# Minibinder variants against reactive intermediate/imine deaminase

The target was reactive intermediate/imine deaminase: MKYINTDKAPRAVGPYSQAIEAGGFLFCSGQMPIDPATNELKLFDGDAAAQTRLVLSNLKAVLAAASLELTHVVKTTVFLADMNDFTKMNEVYTAEFGTHKPARACVQAARLPKDVRVEIDAIAYKGICSGTL

The starting binder was: GHHRRRRPFTEQEVELLEQVVYFLNKYADQYEAGEDPDKAAFKMAEHGDIAIRIIARALGKEDEVS

Predicted complex (target, then binder):
């Protein structure tokens, strides 16, 4: 296994890495709406769209540390504090992924930490884009 | 195919099982601490499914897993 860490994404909490490379895949830890420069949580007054934008920006930074992009993502898991935020999350999500459509589970959690509305994790496959070489 | 056709794990399968151990420990720690317990439970089940599919393949029991 290879451990992925970058200063361009929020620092991992506890003894865990931002992502793990294993078996040709990258298993990303869930991203919260944390500003990577300050390591502070940004709630945007509960705006799920703004939180999703920051969450996906953090995911892109973790992927970039492994030389990957959103097009390498094969699965996402979206955790919402409230399913009523689905449309706001989904507008940003679909804009960021474009025509690329990973398998997605979207789950309402009974509780997310510290008033967070959105958390997203991902699994990426390294061979999708680089297989053309 | 018979249940008796089992094989060692491949190197890829070993690496995938190692990440399963990593994340099961992570999410078990989060669950026990009360940190994001609904997510932790969901993720443990997700990684358990990955492990079961790898194990069943090596044991020649793929037809027993959905």
């Amino acid at each position: 296994m290879k451990y992925i860490n970058t200063d361009k994404a929020p620092r991992a909490v506890g003894p865990y890495s931002q992502a793990i490379e294993a078996g040709g895949f990258l298993f990303c830890s869930g991203q919260m709406p944390i500003d990577p420069a300050t390591n502070e949580l940004k709630l945007f007054d509960g705006d799920a769209a703004a939180q999703t934008r920051l969450v996906l920006s953090n995911l892109k930074a973790v992927l970039a540390a492994a030389s990957l992009e959103l097009t390498h993502v094969v699965k996402t898991t979206v955790f919402l504090a409230d399913m009523n935020d689905f449309t706001k999350m989904n507008e940003v999500y679909t804009a960021e992924f474009g025509t690329h459509k990973p398998a997605r589970a979207c789950v309402q959690a009974a509780r997310l930490p510290k008033d967070v509305r959105v958390e997203i994790d991902a699994i990426a496959y390294k061979g999708i884009c680089s297989g053309t070489l | 195919g018979h249940h008796r056709r089992r094989r060692p794990f491949t190197e890829q399968e070993v690496e995938l099982l190692e990440q399963v151990v990593y994340f099961l420990n992570k999410y078990a720690d989060q669950y026990e601490a009360g940190e994001d317990p609904d997510k932790a439970a969901f993720k443990m089940a997700e990684h358990g499914d990955i492990a079961i599919r790898i194990i069943a393949r090596a044991l020649g029991k793929e037809d027993e897993v959905s």

All structures and effects on binding were computational predictions, not measurements.

## 1. Q12Y

Q12Y replaced a glutamine on the binder's first helix that hydrogen-bonded to the backbone of target Gly23. The predicted verdict was an impaired binder. The candidate could not be placed reliably, perhaps because a rigid ring could not reproduce the amide's bond.

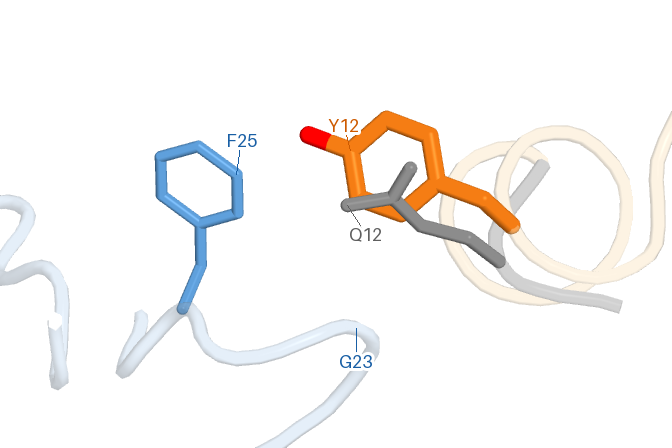
Q12Y near target Gly23 and Phe25, with the old side chain gray, the new one orange and target residues blue. Each close-up shows one of several predicted models, with close polar atoms joined by dashes; only those that persist from model to model count as bonds in the text.

## 2. L16I, E18F and D36E

On helix 1, binder Leu16 lay against target Gly23 and Phe27, and Glu18 against target Met1. In the binder's loop, Asp36 touched target Pro113, close to target Glu119. Together, the substitutions were expected to weaken binding. The pose was uncertain and no single cause could be assigned, although glutamate preserved the loop's negative charge.

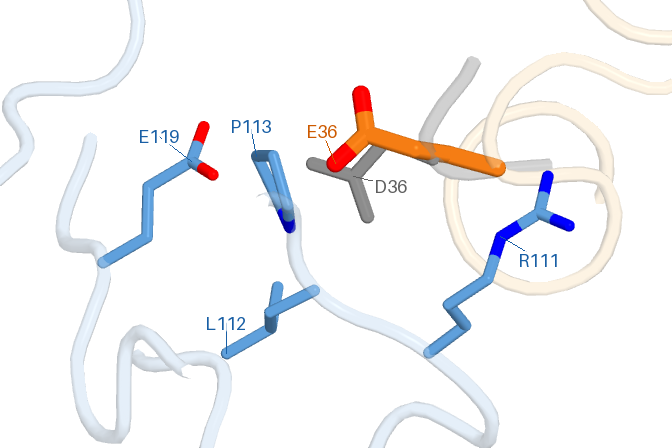
D36E with target Pro113 and Glu119.

## 3. L16I and K39Y

Here L16I accompanied a substitution on helix 2, where binder Lys39 rested on target Phe79 and formed a salt bridge with target Glu119. In the model, this candidate seemed to bind less strongly than the parent. Its placement was unresolved. Losing the salt bridge may have mattered, as may isoleucine's branched shape.

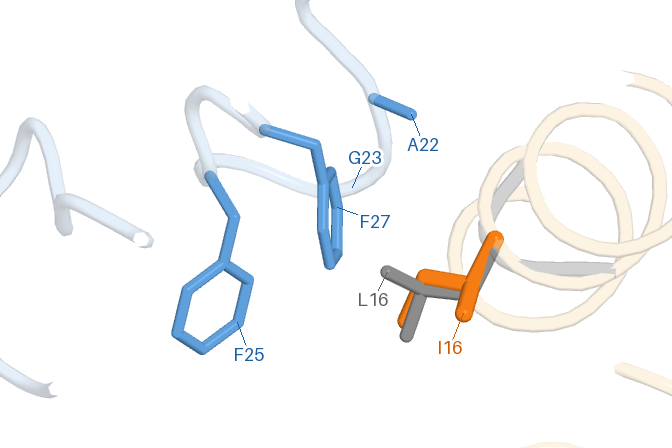
L16I overlaid on the parent's pose, near target Gly23 and Phe27.

## 4. E15D, K26M and D38P

Binder Glu15 touched target Ala22 and hydrogen-bonded to the Gly23 backbone. Binder Lys26 met target Tyr16 and bonded to Ser29, while binder Asp38, on helix 2, met target Ala109 and bonded to the Ala110 backbone. Calculations indicated that the substitutions disfavored complex formation. No dependable geometry emerged, but each put a hydrogen bond at risk.

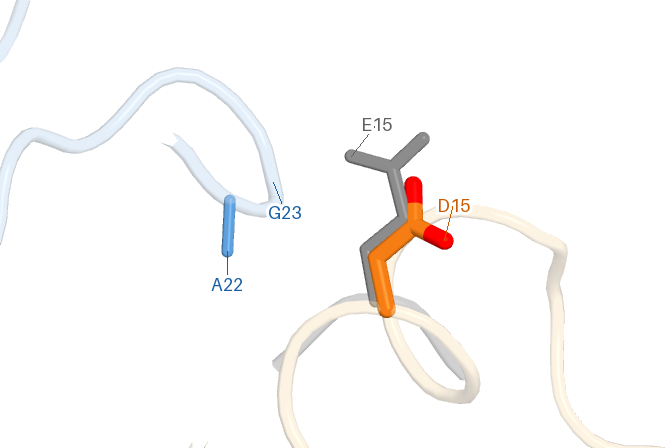
E15D overlaid on the parent's pose, beside target Ala22 and Gly23.

## 5. E15D and D36Q

This candidate shortened the acid reaching toward target Gly23 and neutralized the one near target Glu119. With both substitutions in place, the binder was predicted to bind worse. Its contacts were uncertain. Aspartate may have been too short to reach the target backbone, but the effects could not be separated.

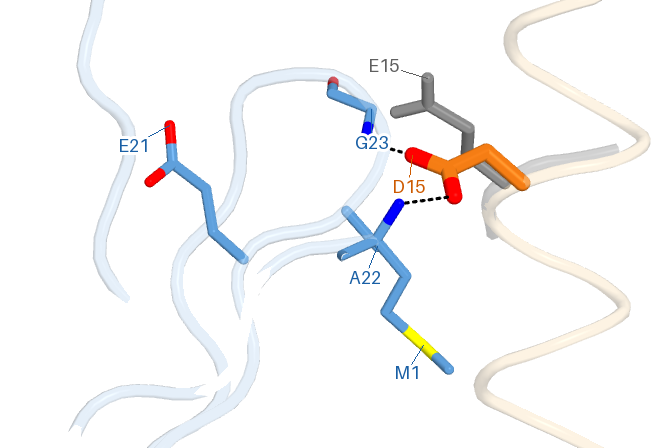
E15D with target Glu21, Ala22 and Gly23.

## 6. L16R

L16R put a long, charged side chain in place of the leucine touching target Gly23 and Phe27. Next to the parent, the candidate had weaker computed binding. There was no trustworthy pose to explain this, though losing a nonpolar contact may have been costly in this particular background.

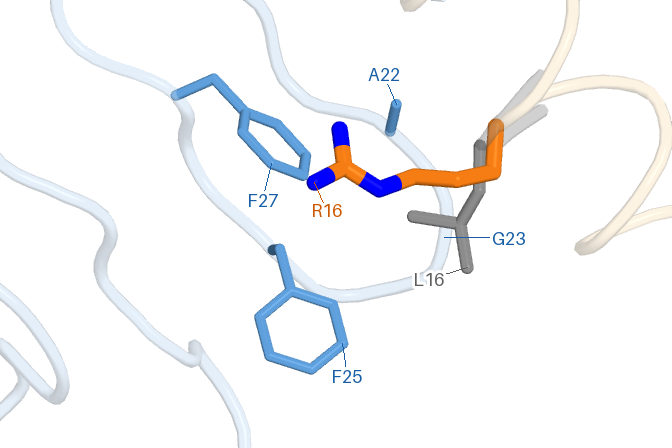
L16R overlaid on the parent's pose, near target Gly23, Phe25 and Phe27.

## 7. D36A

D36A trimmed the binder's loop aspartate, beside target Pro113 and Glu119, to a methyl group. The computed verdict was a greatly improved binder, and it became the parent. Ala36 kept the proline contact without holding a negative charge near target Glu119, so relief of repulsion was the likely reason. D36Q had also removed that charge, but its greater size or the accompanying E15D may have masked any benefit.

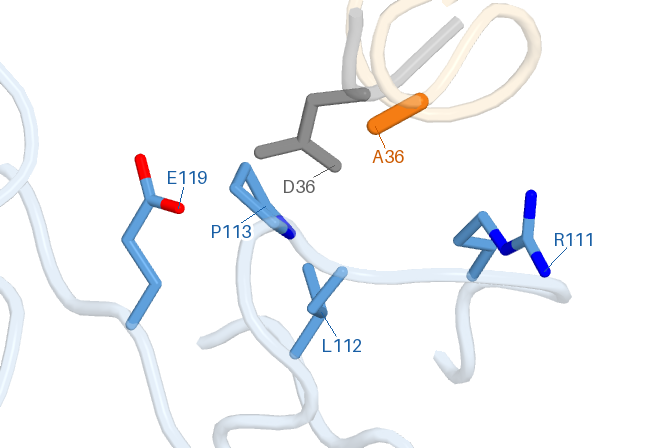
D36A with target Leu112, Pro113 and Glu119.

## 8. L16F

On the Ala36 parent, L16F made the side chain facing target Gly23 and Phe27 aromatic. It was expected to weaken binding severely. The model settled on no reliable arrangement. Hydrophobicity alone was apparently insufficient, and a broad, rigid ring may have fitted poorly.

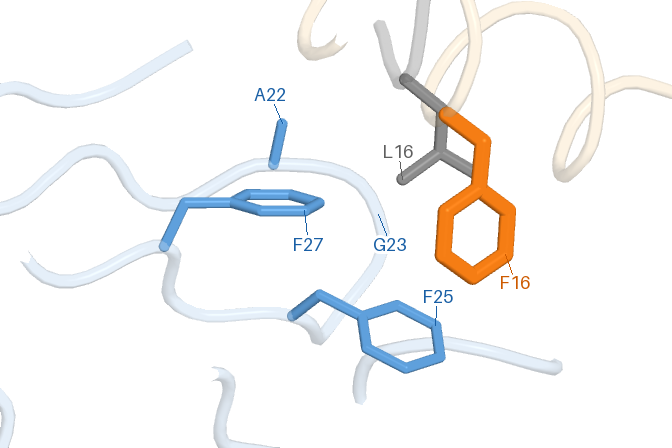
L16F beside target Gly23, Phe25 and Phe27.

## 9. F23R

Binder Phe23, on helix 1, lay across the target's strand residues Ile20 and Phe27. As modelled, the F23R candidate seemed to bind far less strongly than the parent. The arginine's contacts were undetermined, but covering a hydrophobic patch with a charged group would probably carry a desolvation cost.

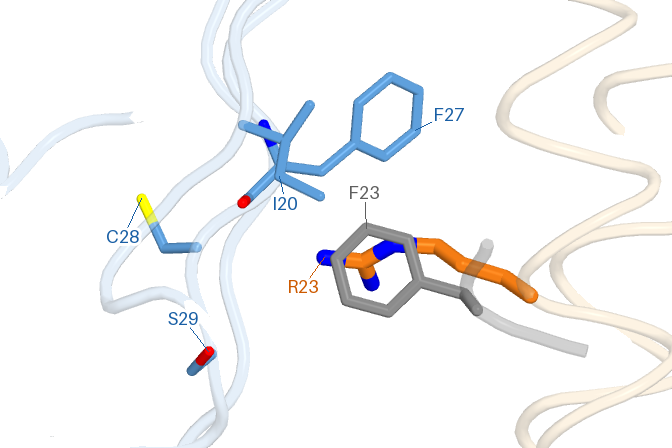
F23R with target Ile20, Phe27 and Cys28.

## 10. N25W, D38Y and E46L

Binder Asn25 only grazed target Tyr16, whereas binder Asp38 engaged target Ala109 and Ala110. On helix 2, Glu46 formed a salt bridge with target Lys75 and a hydrogen bond with Thr77, though it sat near the target's acidic Asp121. Calculations indicated that the substitutions strongly disfavored complex formation. The pose was unreliable, leaving lost polar bonds and added bulk both plausible causes.

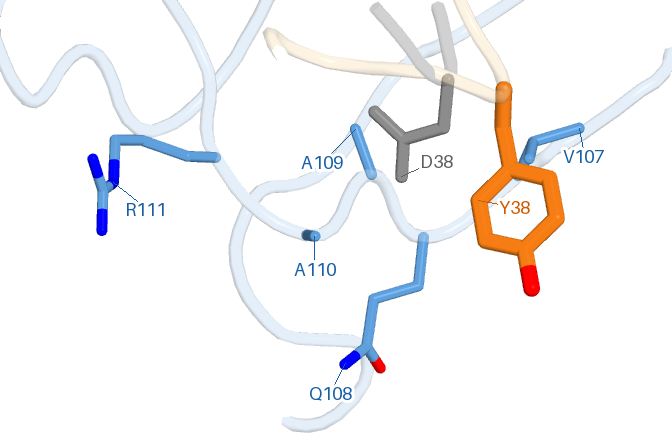
D38Y near target Ala109, Ala110 and Arg111.

## 11. E15H, E18W and F42Y

Binder Glu15 contacted target Ala22 and Gly23, and Glu18 touched target Met1. On helix 2, Phe42 nestled among target Thr77, Phe79 and Val107. With these substitutions in place, predicted binding was much worse. The candidate could not be positioned with confidence. Burying a tyrosine hydroxyl might have hurt, but so might either new ring on helix 1.

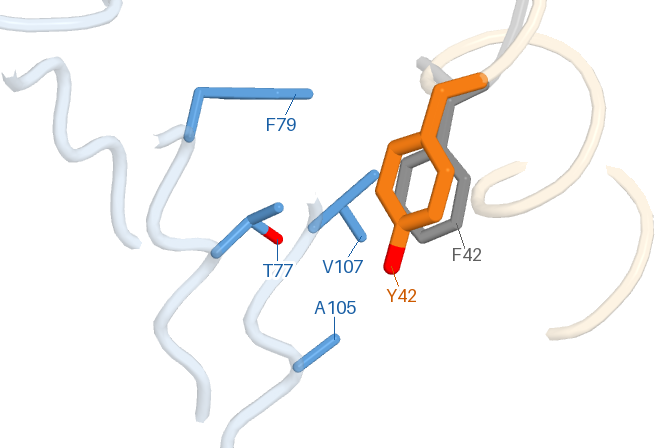
F42Y with target Thr77, Phe79 and Val107.

## 12. Q19W

Q19W enlarged a helix 1 residue that leaned on target Ala22 and Phe27. Next to the parent, the candidate was computed to bind far worse. Its geometry remained uncertain, but the indole may have needed more room than lay between the helix and the target's strands.

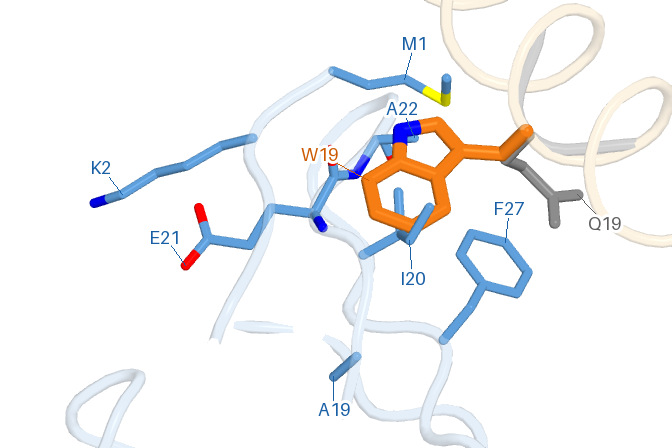
Q19W overlaid on the parent's pose, near target Ile20, Ala22 and Phe27.

## 13. E18W and D38V

These substitutions replaced binder Glu18, next to target Met1, and Asp38, bonded to the backbone of target Ala110. The predicted verdict was a greatly impaired binder. No new contacts could be trusted, although valine's side chain could not have kept that bond. Every candidate lacking Asp38 had fared worse, but always with other substitutions present.

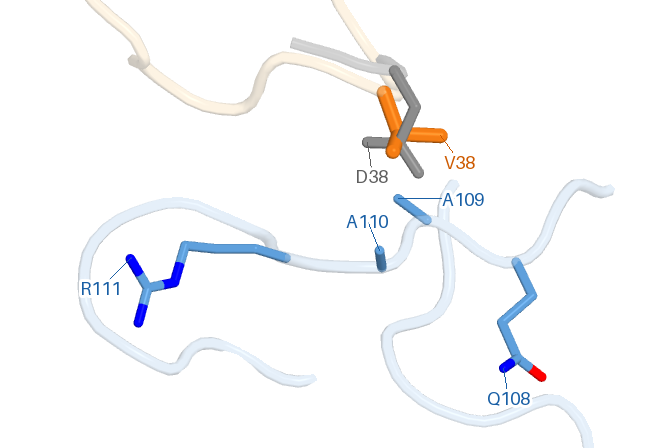
D38V overlaid on the parent's pose, beside target Ala109 and Ala110.

## 14. L16R and Q19A

Binder Leu16 and Gln19, a helical turn apart, both touched target Phe27, along with target Gly23 and Ala22 respectively. The paired substitutions were expected to improve binding, and both were carried forward.

Arg16 hydrogen-bonded to the backbone of target Gly23 and lay against target Phe25, while Ala19 still touched target Phe27. Binder Gln12 lost its bond to target Gly23, and Asp38 lost some contact with target Ala110. Since L16R alone had been unfavorable, its effect probably depended on context: either the smaller Ala19 or the inherited Ala36 might have made the difference.

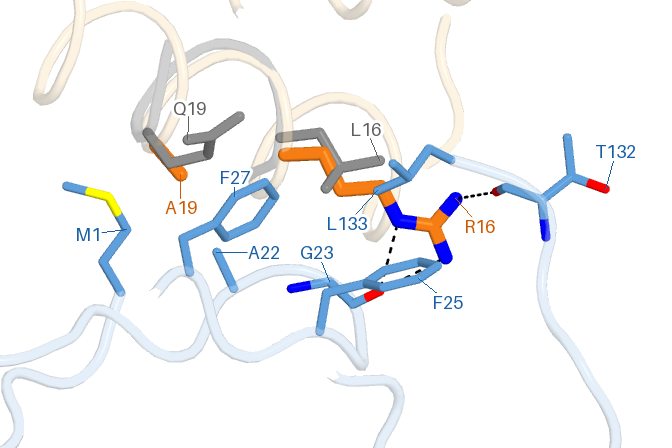
L16R and Q19A with target Ala22, Gly23, Phe25 and Phe27.

## 15. R16Q, K39L and H47Y

Binder Arg16 engaged target Gly23 and Phe25. On helix 2, Lys39 met target Phe79 and Glu119, while His47 scarcely reached target Phe27. In the model, the candidate seemed to bind more strongly than the parent, and it took the parent's place.

Gln16 preserved the arginine's contacts, Leu39 stayed on target Phe79 without the salt bridge, and Tyr47 settled against target Phe27. Binder Phe23 gained contact with target Cys28, whereas Tyr22 left target Met1 and Lys26 lost its bond to target Ser29. Better nonpolar packing may have outweighed these losses, though no substitution could be credited alone.

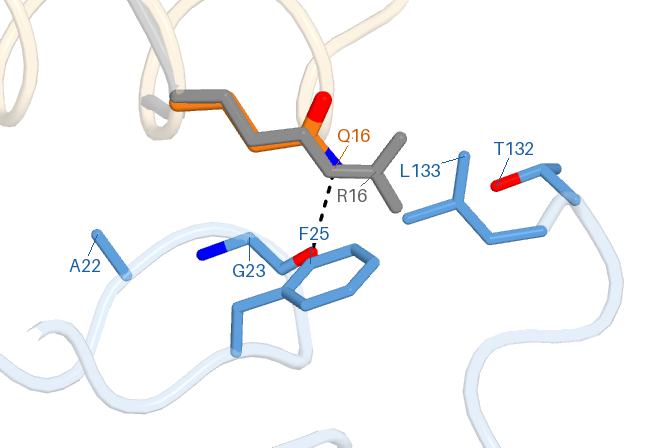
R16Q beside target Gly23 and Phe25.

## 16. E15P, F42S and E46N

Binder Glu15 bonded to target Gly23, Phe42 covered target Thr77, Phe79 and Val107, and Glu46 paired with target Lys75 and Thr77. Calculations indicated that the substitutions strongly disfavored complex formation, so the parent was kept.

Pro15 touched target Ala22 but made no backbone bond. Ser42 and Asn46 only brushed the target, and binder Asp38 lost its hydrogen bond. Lys26 regained its bond to target Ser29, but such gains apparently could not offset the missing aromatic packing, the lost salt bridge and possible helix strain from proline.

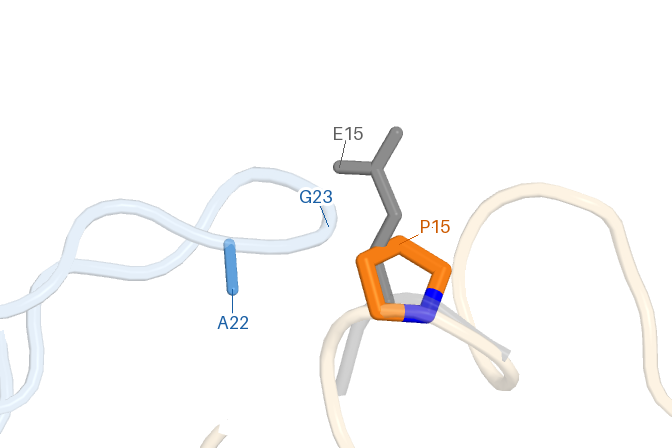
E15P beside target Ala22 and Gly23.

## The final design

Candidate 15 was the best overall and was predicted to bind far better than the start, with a confidently modelled interface. Its net substitutions were L16Q, Q19A, D36A, K39L and H47Y.

Final sequence: GHHRRRRPFTEQEVEQLEAVVYFLNKYADQYEAGEAPDLAAFKMAEYGDIAIRIIARALGKEDEVS

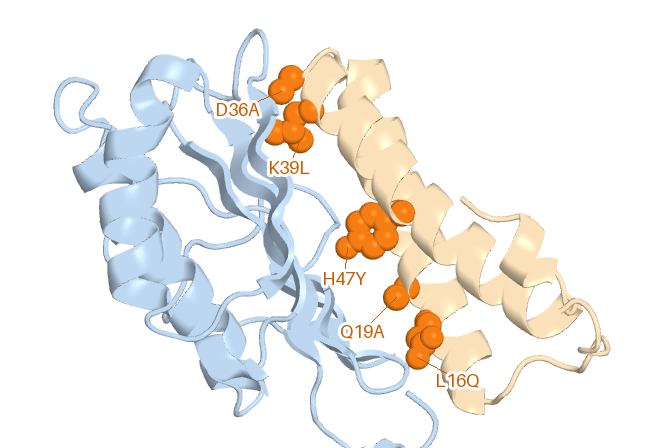
The final complex, with the target pale blue, the binder pale orange and side chains differing from the start as orange spheres.

## What the predictions favored

The predictions favored hydrophobic cover for the target's strands. Binder Ala19, Phe23 and Tyr47 gathered around target Phe27, Leu39 and Phe42 covered target Phe79, and Tyr22 lay against target Tyr3, Tyr16 and Ile20.

Polar side chains complemented this packing. Binder Glu15 and Gln16 bonded to the backbone of target Gly23, Asp38 to that of target Ala110, and Asp29 to target Tyr16. Binder Lys43 and Glu46 formed salt bridges with target Asp121 and Lys75, respectively. Several of these roles rested on modelled contacts, without an isolated test.

The clearest preference was for small, neutral alanine at binder position 36, where an acid had approached target Glu119. Single substitutions argued against large rings at binder positions 12, 16 and 19, and against arginine at 23. Combined substitutions suggested, less firmly, keeping the acids at 15, 38 and 46 and the phenylalanine at 42.